Designing a minibinder against an Acinetobacter DUF2513 protein

The binder covers a helical surface of a DUF2513 domain-containing protein from Acinetobacter. That surface mixes exposed aromatic rings with acidic side chains and stretches of small residues such as alanine and serine.

Target sequence: MSDYNNNPAGAKQYVLDQIAQIENYEGPHFAIIDLIQDQVYGAIKAYSALGLFDYFEVDELAAKLSKAHWSATSNIINNNFN

Starting binder, 84 residues: HKTPAERDAAIIELAAAARRRASRLAAVPPSMKKTKKVLLEGHKEILKKVEKQAEKVTDPELKKLLIETAEELRKVIAEKEAEN

At the start, binder helix 1 runs past target F81, F30, D34 and D38. A loop leads into helix 2, which begins at target D59 and continues along target S66, W70 and I77. All structures here, and all gains, losses and unchanged results, are computed rather than measured.

Each round mutates the baseline, the best design so far. Target residues are always introduced as such, and all others belong to the binder.

Problem 1. What does A17->L do in helix 1?

Solution. It is predicted to be damaging, so A17 stays. Leucine rests against target F30 as alanine does, and E13 also comes against that ring. The contacts do not explain the loss, though the site may suit a small side chain.

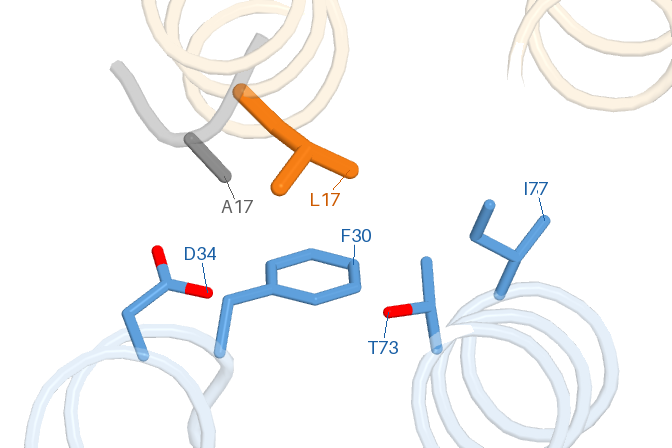
A17->L near target F30, D34, T73 and I77, with the old side chain gray, the new one orange and target residues blue. These views use one predicted model apiece and draw its polar contacts as dashes; the discussion ignores those that don't recur across predictions.

Problem 2. How does R20->K/V38->R/Q53->E, spanning helices 1 and 2, compare with the baseline?

Solution. It scores about level and is not kept. Lysine preserves the salt bridge to target D34, and E53 still lies against target F81. R38 trades target S66 for A63 and remains against target K67, bringing like charges together. K49 gains contact with target S74 and a hydrogen bond to target N78, so gains and costs may cancel.

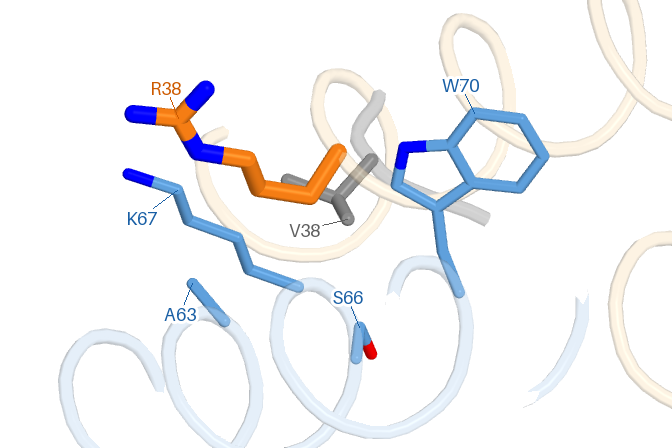
V38->R beside target A63, S66, K67 and W70.

Problem 3. What follows from A10->S/I11->L/K34->E, in the same two helices?

Solution. The set is predicted to be tolerated, and the baseline stands. Positions 10 and 11 still meet target F81. E34 loses the salt bridge to target E60 and the contact with target A63, but keeps its backbone hydrogen bond to target D59. Elsewhere, I46 leaves target W70 and K49 bonds to target N78.

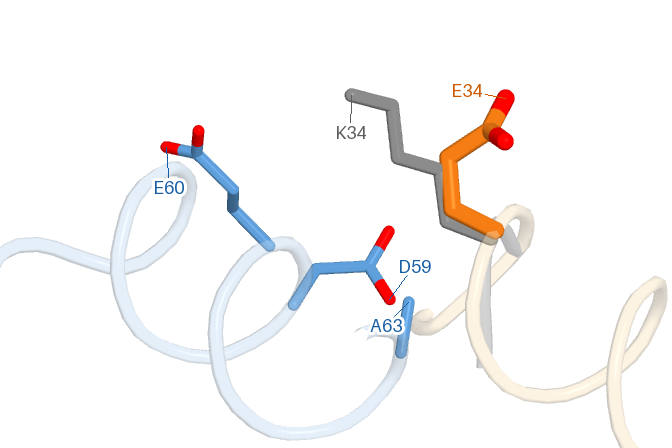
K34->E with target D59, E60 and A63.

Problem 4. Does P29->M, in the connecting loop, change anything?

Solution. Predicted affinity holds steady, and P29 remains. Proline only grazes target Y41, and methionine finds no lasting partner, so there seems little to lose or gain.

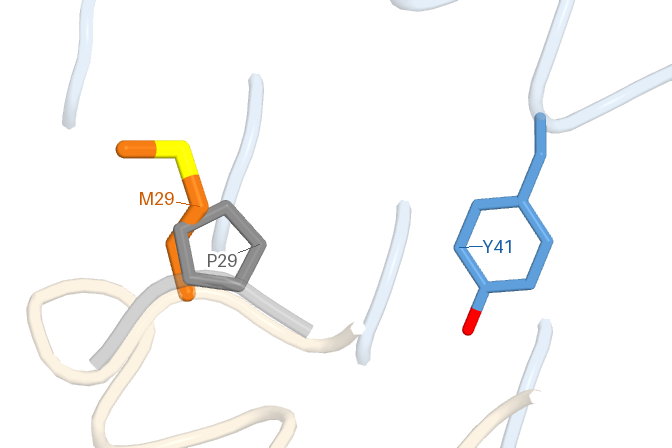
P29->M near target Y41.

Problem 5. What is the effect of K34->A, near the start of helix 2?

Solution. It is predicted to be harmless, but is not adopted. Alanine gives up the salt bridge to target E60 and the packing against target A63, while the backbone bond to target D59 survives. The lysine side chain appears dispensable, perhaps because water competes well for exposed charges.

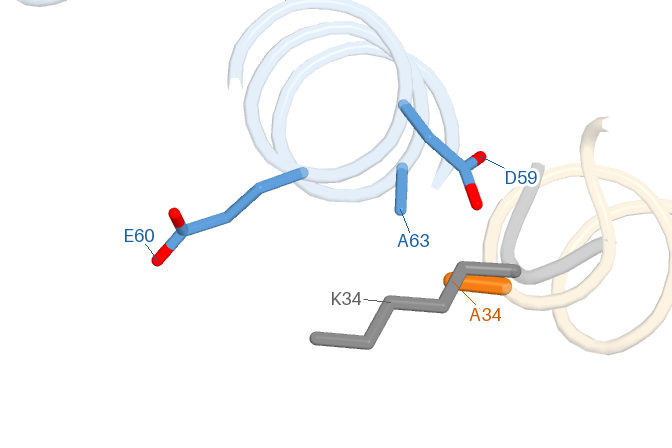
K34->A beside target D59, E60 and A63.

Problem 6. How does G42->N, midway along helix 2, fare?

Solution. Predicted affinity rises, and N42 enters the baseline. Glycine hardly reaches target W70, whereas asparagine lies against the ring and hydrogen bonds to the backbone of target S66. It probably helps by filling a gap with an amide that suits both neighbours.

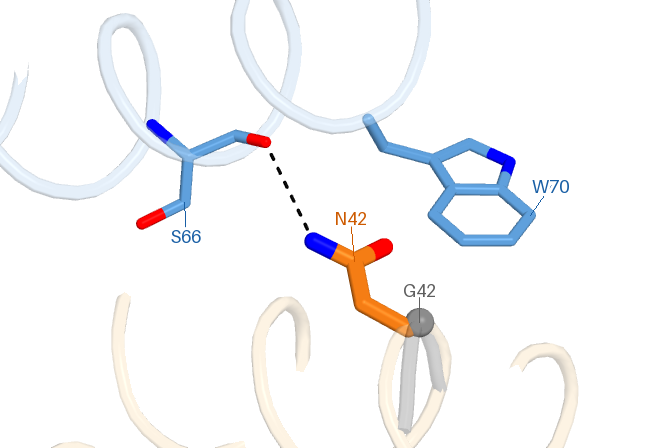
G42->N with target S66 and W70.

Problem 7. What happens with K34->H in helix 2?

Solution. The variant scores alongside the baseline, which keeps K34. Histidine replaces the salt bridge to target E60 with a hydrogen bond, while still touching target E60 and A63. The backbone bond to target D59 persists, again suggesting that the side chain matters little.

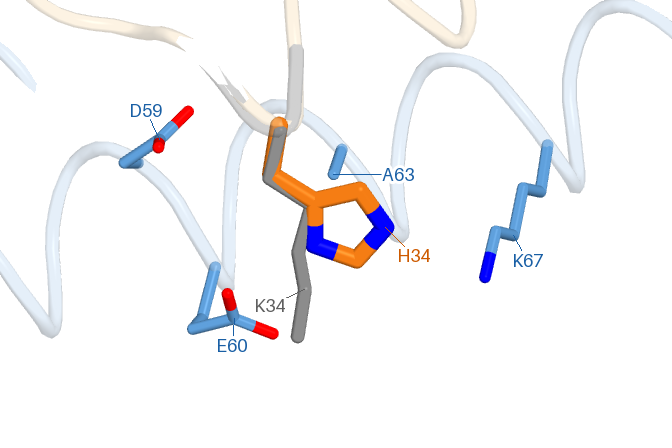
K34->H among target D59, E60, A63 and K67.

Problem 8. What does P29->S do in the loop?

Solution. It is predicted to be tolerated and is not carried forward. Serine loses proline's glancing contact with target Y41, and R21 stops packing against target D34. The loop apparently does not depend on proline's rigidity here.

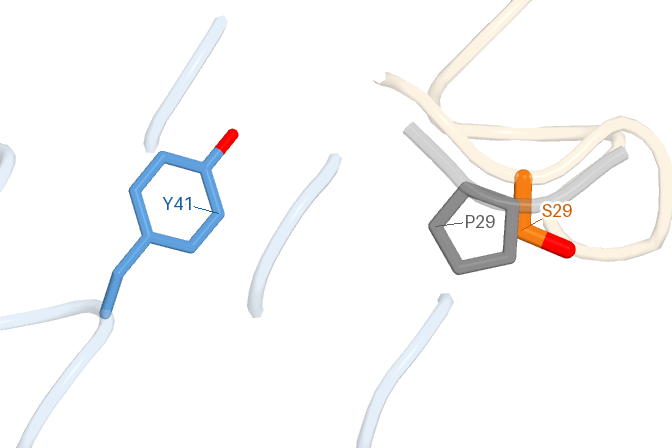
P29->S near target Y41.

Problem 9. Where does K34->R, in helix 2, place the design?

Solution. About level with the baseline, which is retained. Arginine keeps the salt bridge to target E60 and the backbone bond to target D59. Its packing shifts from target A63 to D59, and its charge approaches that of target K67. M32 gains a backbone hydrogen bond to target Y55, with no evident net benefit.

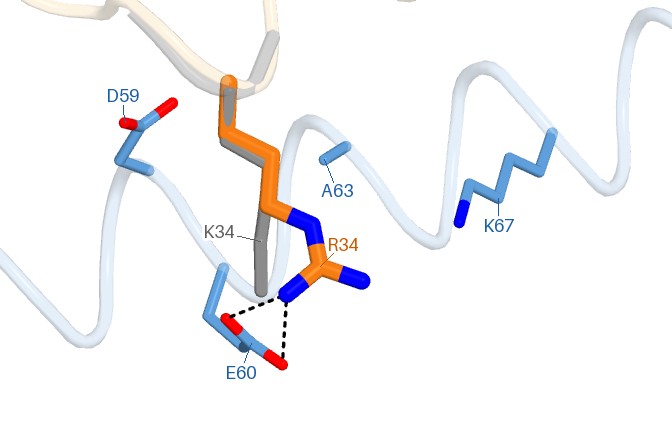
K34->R among target D59, E60, A63 and K67.

Problem 10. What comes of L14->F/A17->E/R20->E, all in helix 1?

Solution. Predicted affinity falls, and the set is dropped. F14 adds target I77 to its contacts with target F30 and F81. E17 still meets target F30 but puts a negative charge near target D34, while E20 loses target A31 and the salt bridge to D34. Packing also lapses between R21 and target D34, and between M32 and target V58. Bulk or repulsion at position 17 is a plausible cause, but no mutation is isolated.

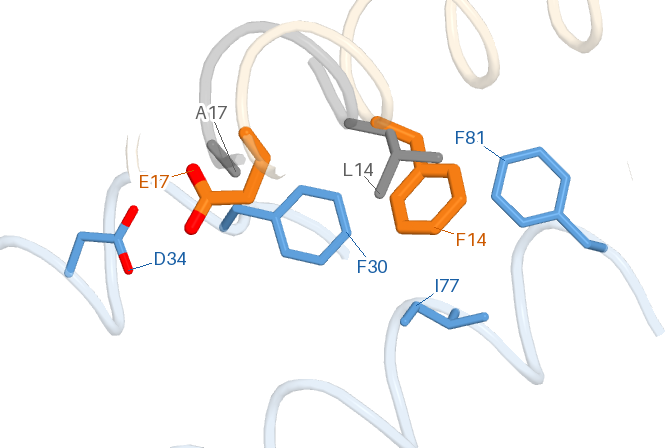
L14->F/A17->E with target F30, D34, I77 and F81.

Problem 11. How does the design respond to E45->Q in helix 2?

Solution. The mutation is predicted to be neutral, so E45 stays. Both side chains lie against target W70, which suggests that this contact depends more on their similar shape than on charge.

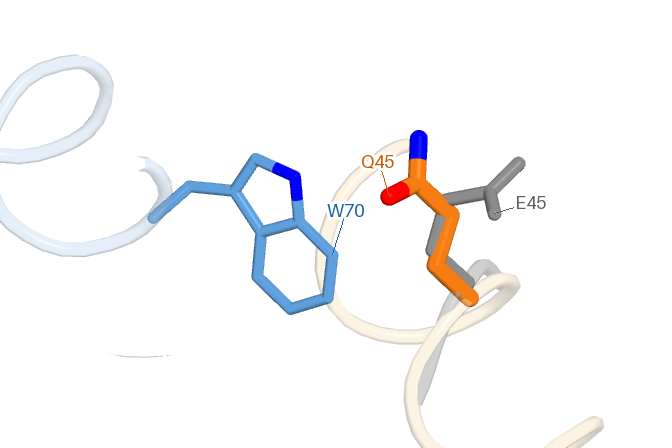
E45->Q beside target W70.

Problem 12. What is the result of E13->W/L14->Q/T35->S, across helices 1 and 2?

Solution. It is predicted to be severely damaging and is discarded. The variant cannot be placed reliably on the target, so its contacts are unknown. In the baseline, E13 skims target P28, H29 and F30, and L14 lies against target F30 and F81. T35 hydrogen bonds with target D59 and A63 and touches target A62. Making position 14 polar or removing threonine's methyl group could be costly, as could the bulky tryptophan, but their effects cannot be separated.

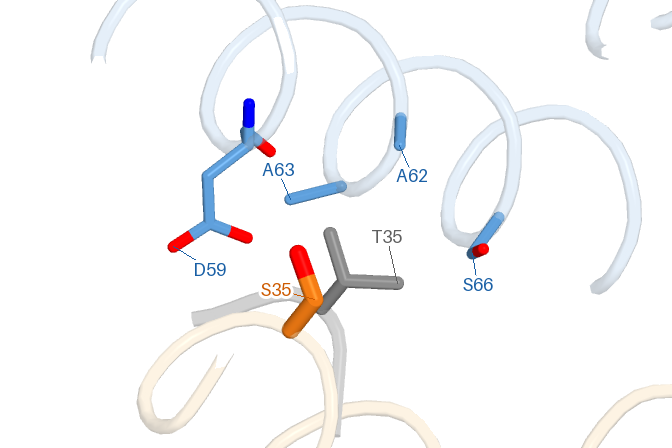
T35->S, overlaid on the baseline's pose, with target D59, A62, A63 and S66.

Problem 13. What does R20->N do in helix 1?

Solution. Predicted affinity is essentially unchanged, and R20 is retained. Asparagine gives up the packing against target A31 and D34, along with the salt bridge. Losing that bridge is therefore unlikely by itself to explain round 10.

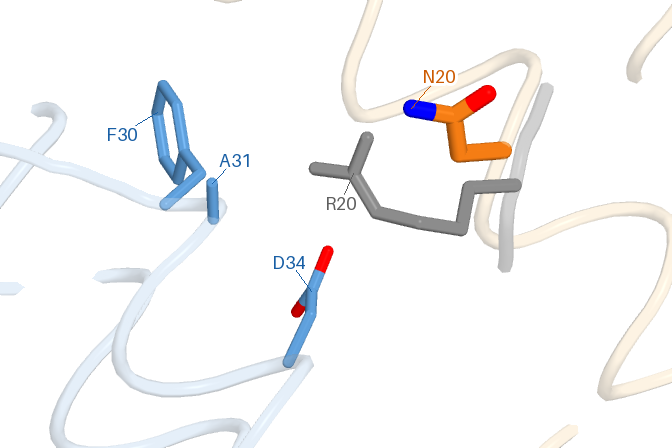
R20->N near target F30, A31 and D34.

Problem 14. How does R21->F, also in helix 1, compare?

Solution. It is predicted to be advantageous and joins the baseline. Arginine forms a salt bridge with target D34 and a hydrogen bond with target T73. Phenylalanine loses both, but keeps the packing against target H69 and T73 and adds target W70. Meanwhile R24 picks up a salt bridge to target D34, and E13 settles against target F30. A ring probably suits this partly aromatic patch, especially when a neighbour can pair with the acid.

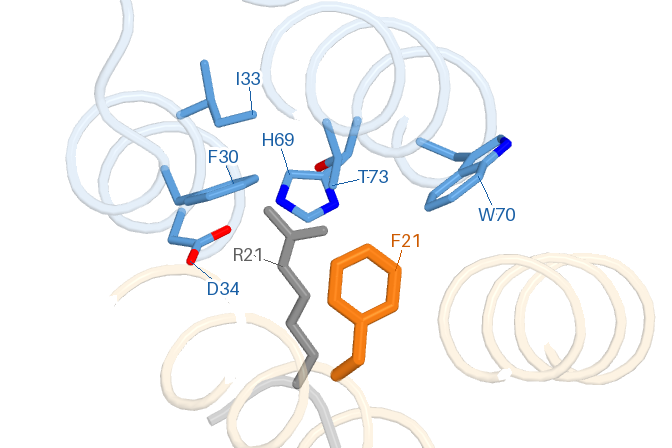
R21->F among target F30, I33, D34, H69, W70 and T73.

Problem 15. What follows from L39->M in helix 2?

Solution. It is predicted to be harmless, and L39 stays. Leucine rests against target S66, whereas methionine only brushes it, so that contact seems to contribute little.

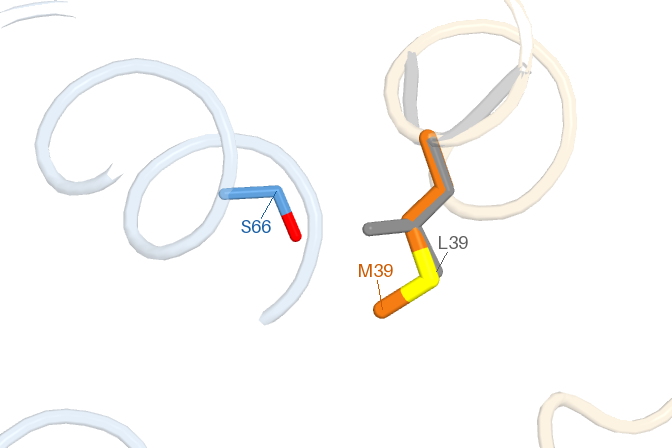
L39->M beside target S66.

Problem 16. Does K33->H, at the start of helix 2, alter the prediction?

Solution. The variant scores about the same and is set aside. Both residues hydrogen bond to target D59 through the backbone, which likely explains why the side chains can be exchanged.

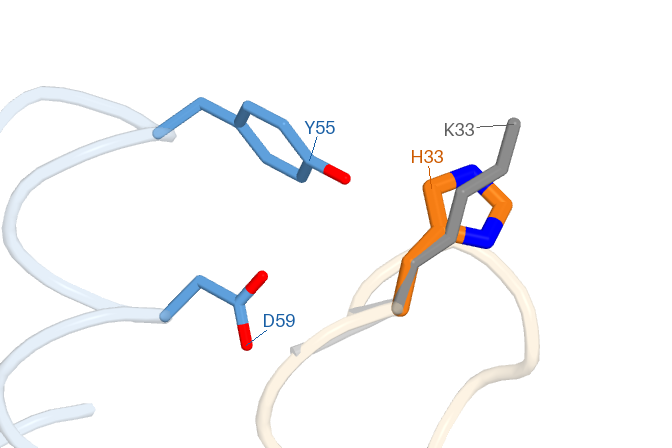
K33->H with target Y55 and D59.

Problem 17. What happens with P4->K/H43->N/I46->L, in helices 1 and 2?

Solution. The set scores above the baseline, and all three mutations are carried forward. Positions 4 and 43 have no stable target contact before or after, and L46 meets target W70 as isoleucine does. K2 gains a hydrogen bond to the backbone of target N80, while packing is lost between R24 and target D34 and between L39 and target S66. These shifts do not clearly explain the gain. Leucine's greater preference for helices may help, but no single mutation can take the credit.

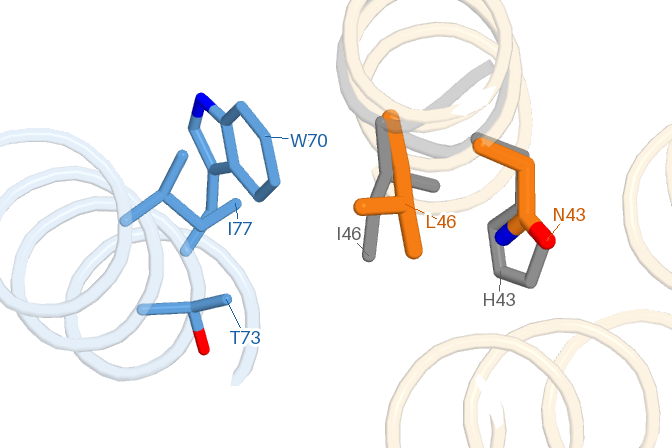
H43->N/I46->L near target W70, T73 and I77.

Problem 18. How does L14->I/T35->V/N42->V, in the same helices, fare?

Solution. Predicted affinity falls steeply, and the baseline stands. I14 keeps target I77 and F81 but loses target F30. Valine resembles threonine without the hydroxyl, so V35 packs against target D59, A62 and A63 but retains only its backbone hydrogen bond, to D59. V42 touches target W70 without bonding to target S66. Elsewhere, I11 leaves target F81 and L39 regains target S66. The missing hydrogen bonds and altered aromatic packing may both contribute.

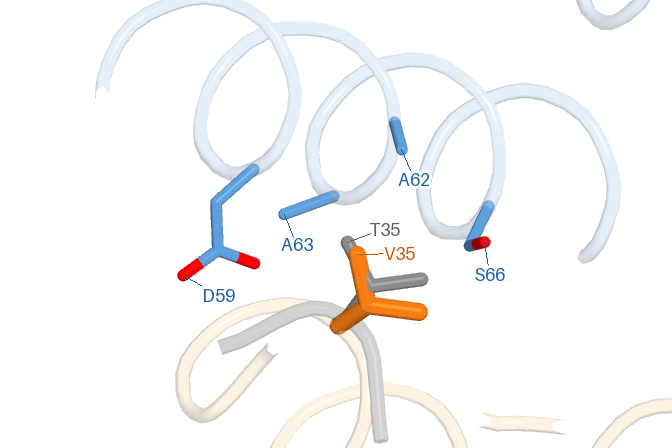
T35->V with target D59, A62, A63 and S66.

The best design comes from round 17 and carries P4->K/R21->F/G42->N/H43->N/I46->L. It scores far above the start, and its interface is predicted with confidence.

Final sequence: HKTKAERDAAIIELAAAARRFASRLAAVPPSMKKTKKVLLENNKELLKKVEKQAEKVTDPELKKLLIETAEELRKVIAEKEAEN

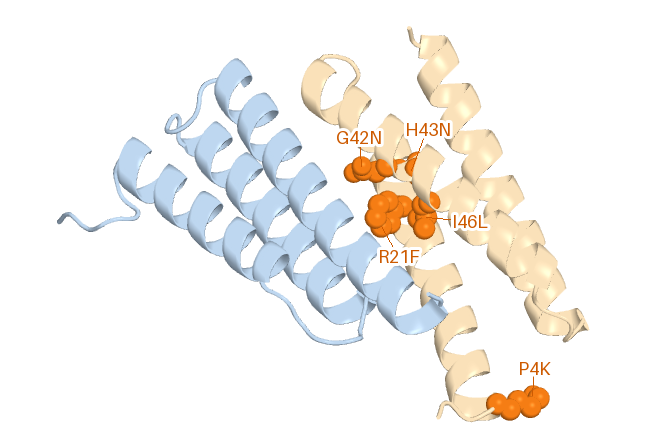
The final complex, with the target pale blue, the binder pale orange and side chains that differ from the start as orange spheres.

Against this target, the predictions favor covering the aromatic surface while hydrogen bonding to the nearby backbone. The clearest evidence is for phenylalanine at position 21, against target H69, W70 and T73, and asparagine at 42, linking target S66 and W70. Each is predicted to be helpful as a single mutation. K4, N43 and L46 are favored only as a group.

The predictions also support keeping leucine at 14, across target F30, I77 and F81, and threonine at 35, whose hydroxyl can bond at target D59 and A63. That evidence is less direct, because both large losses alter these two positions together with a third. The backbone at positions 33 to 35 holds target D59, while the side chains at 20, 29, 33, 34, 39 and 45 tolerate the single mutations tried, including those that remove a salt bridge.

The changes to avoid, on these predictions, are a larger residue at 17, probably added negative charge beside target D34, and combinations that disturb L14 together with the hydrogen-bonding side chains of helix 2.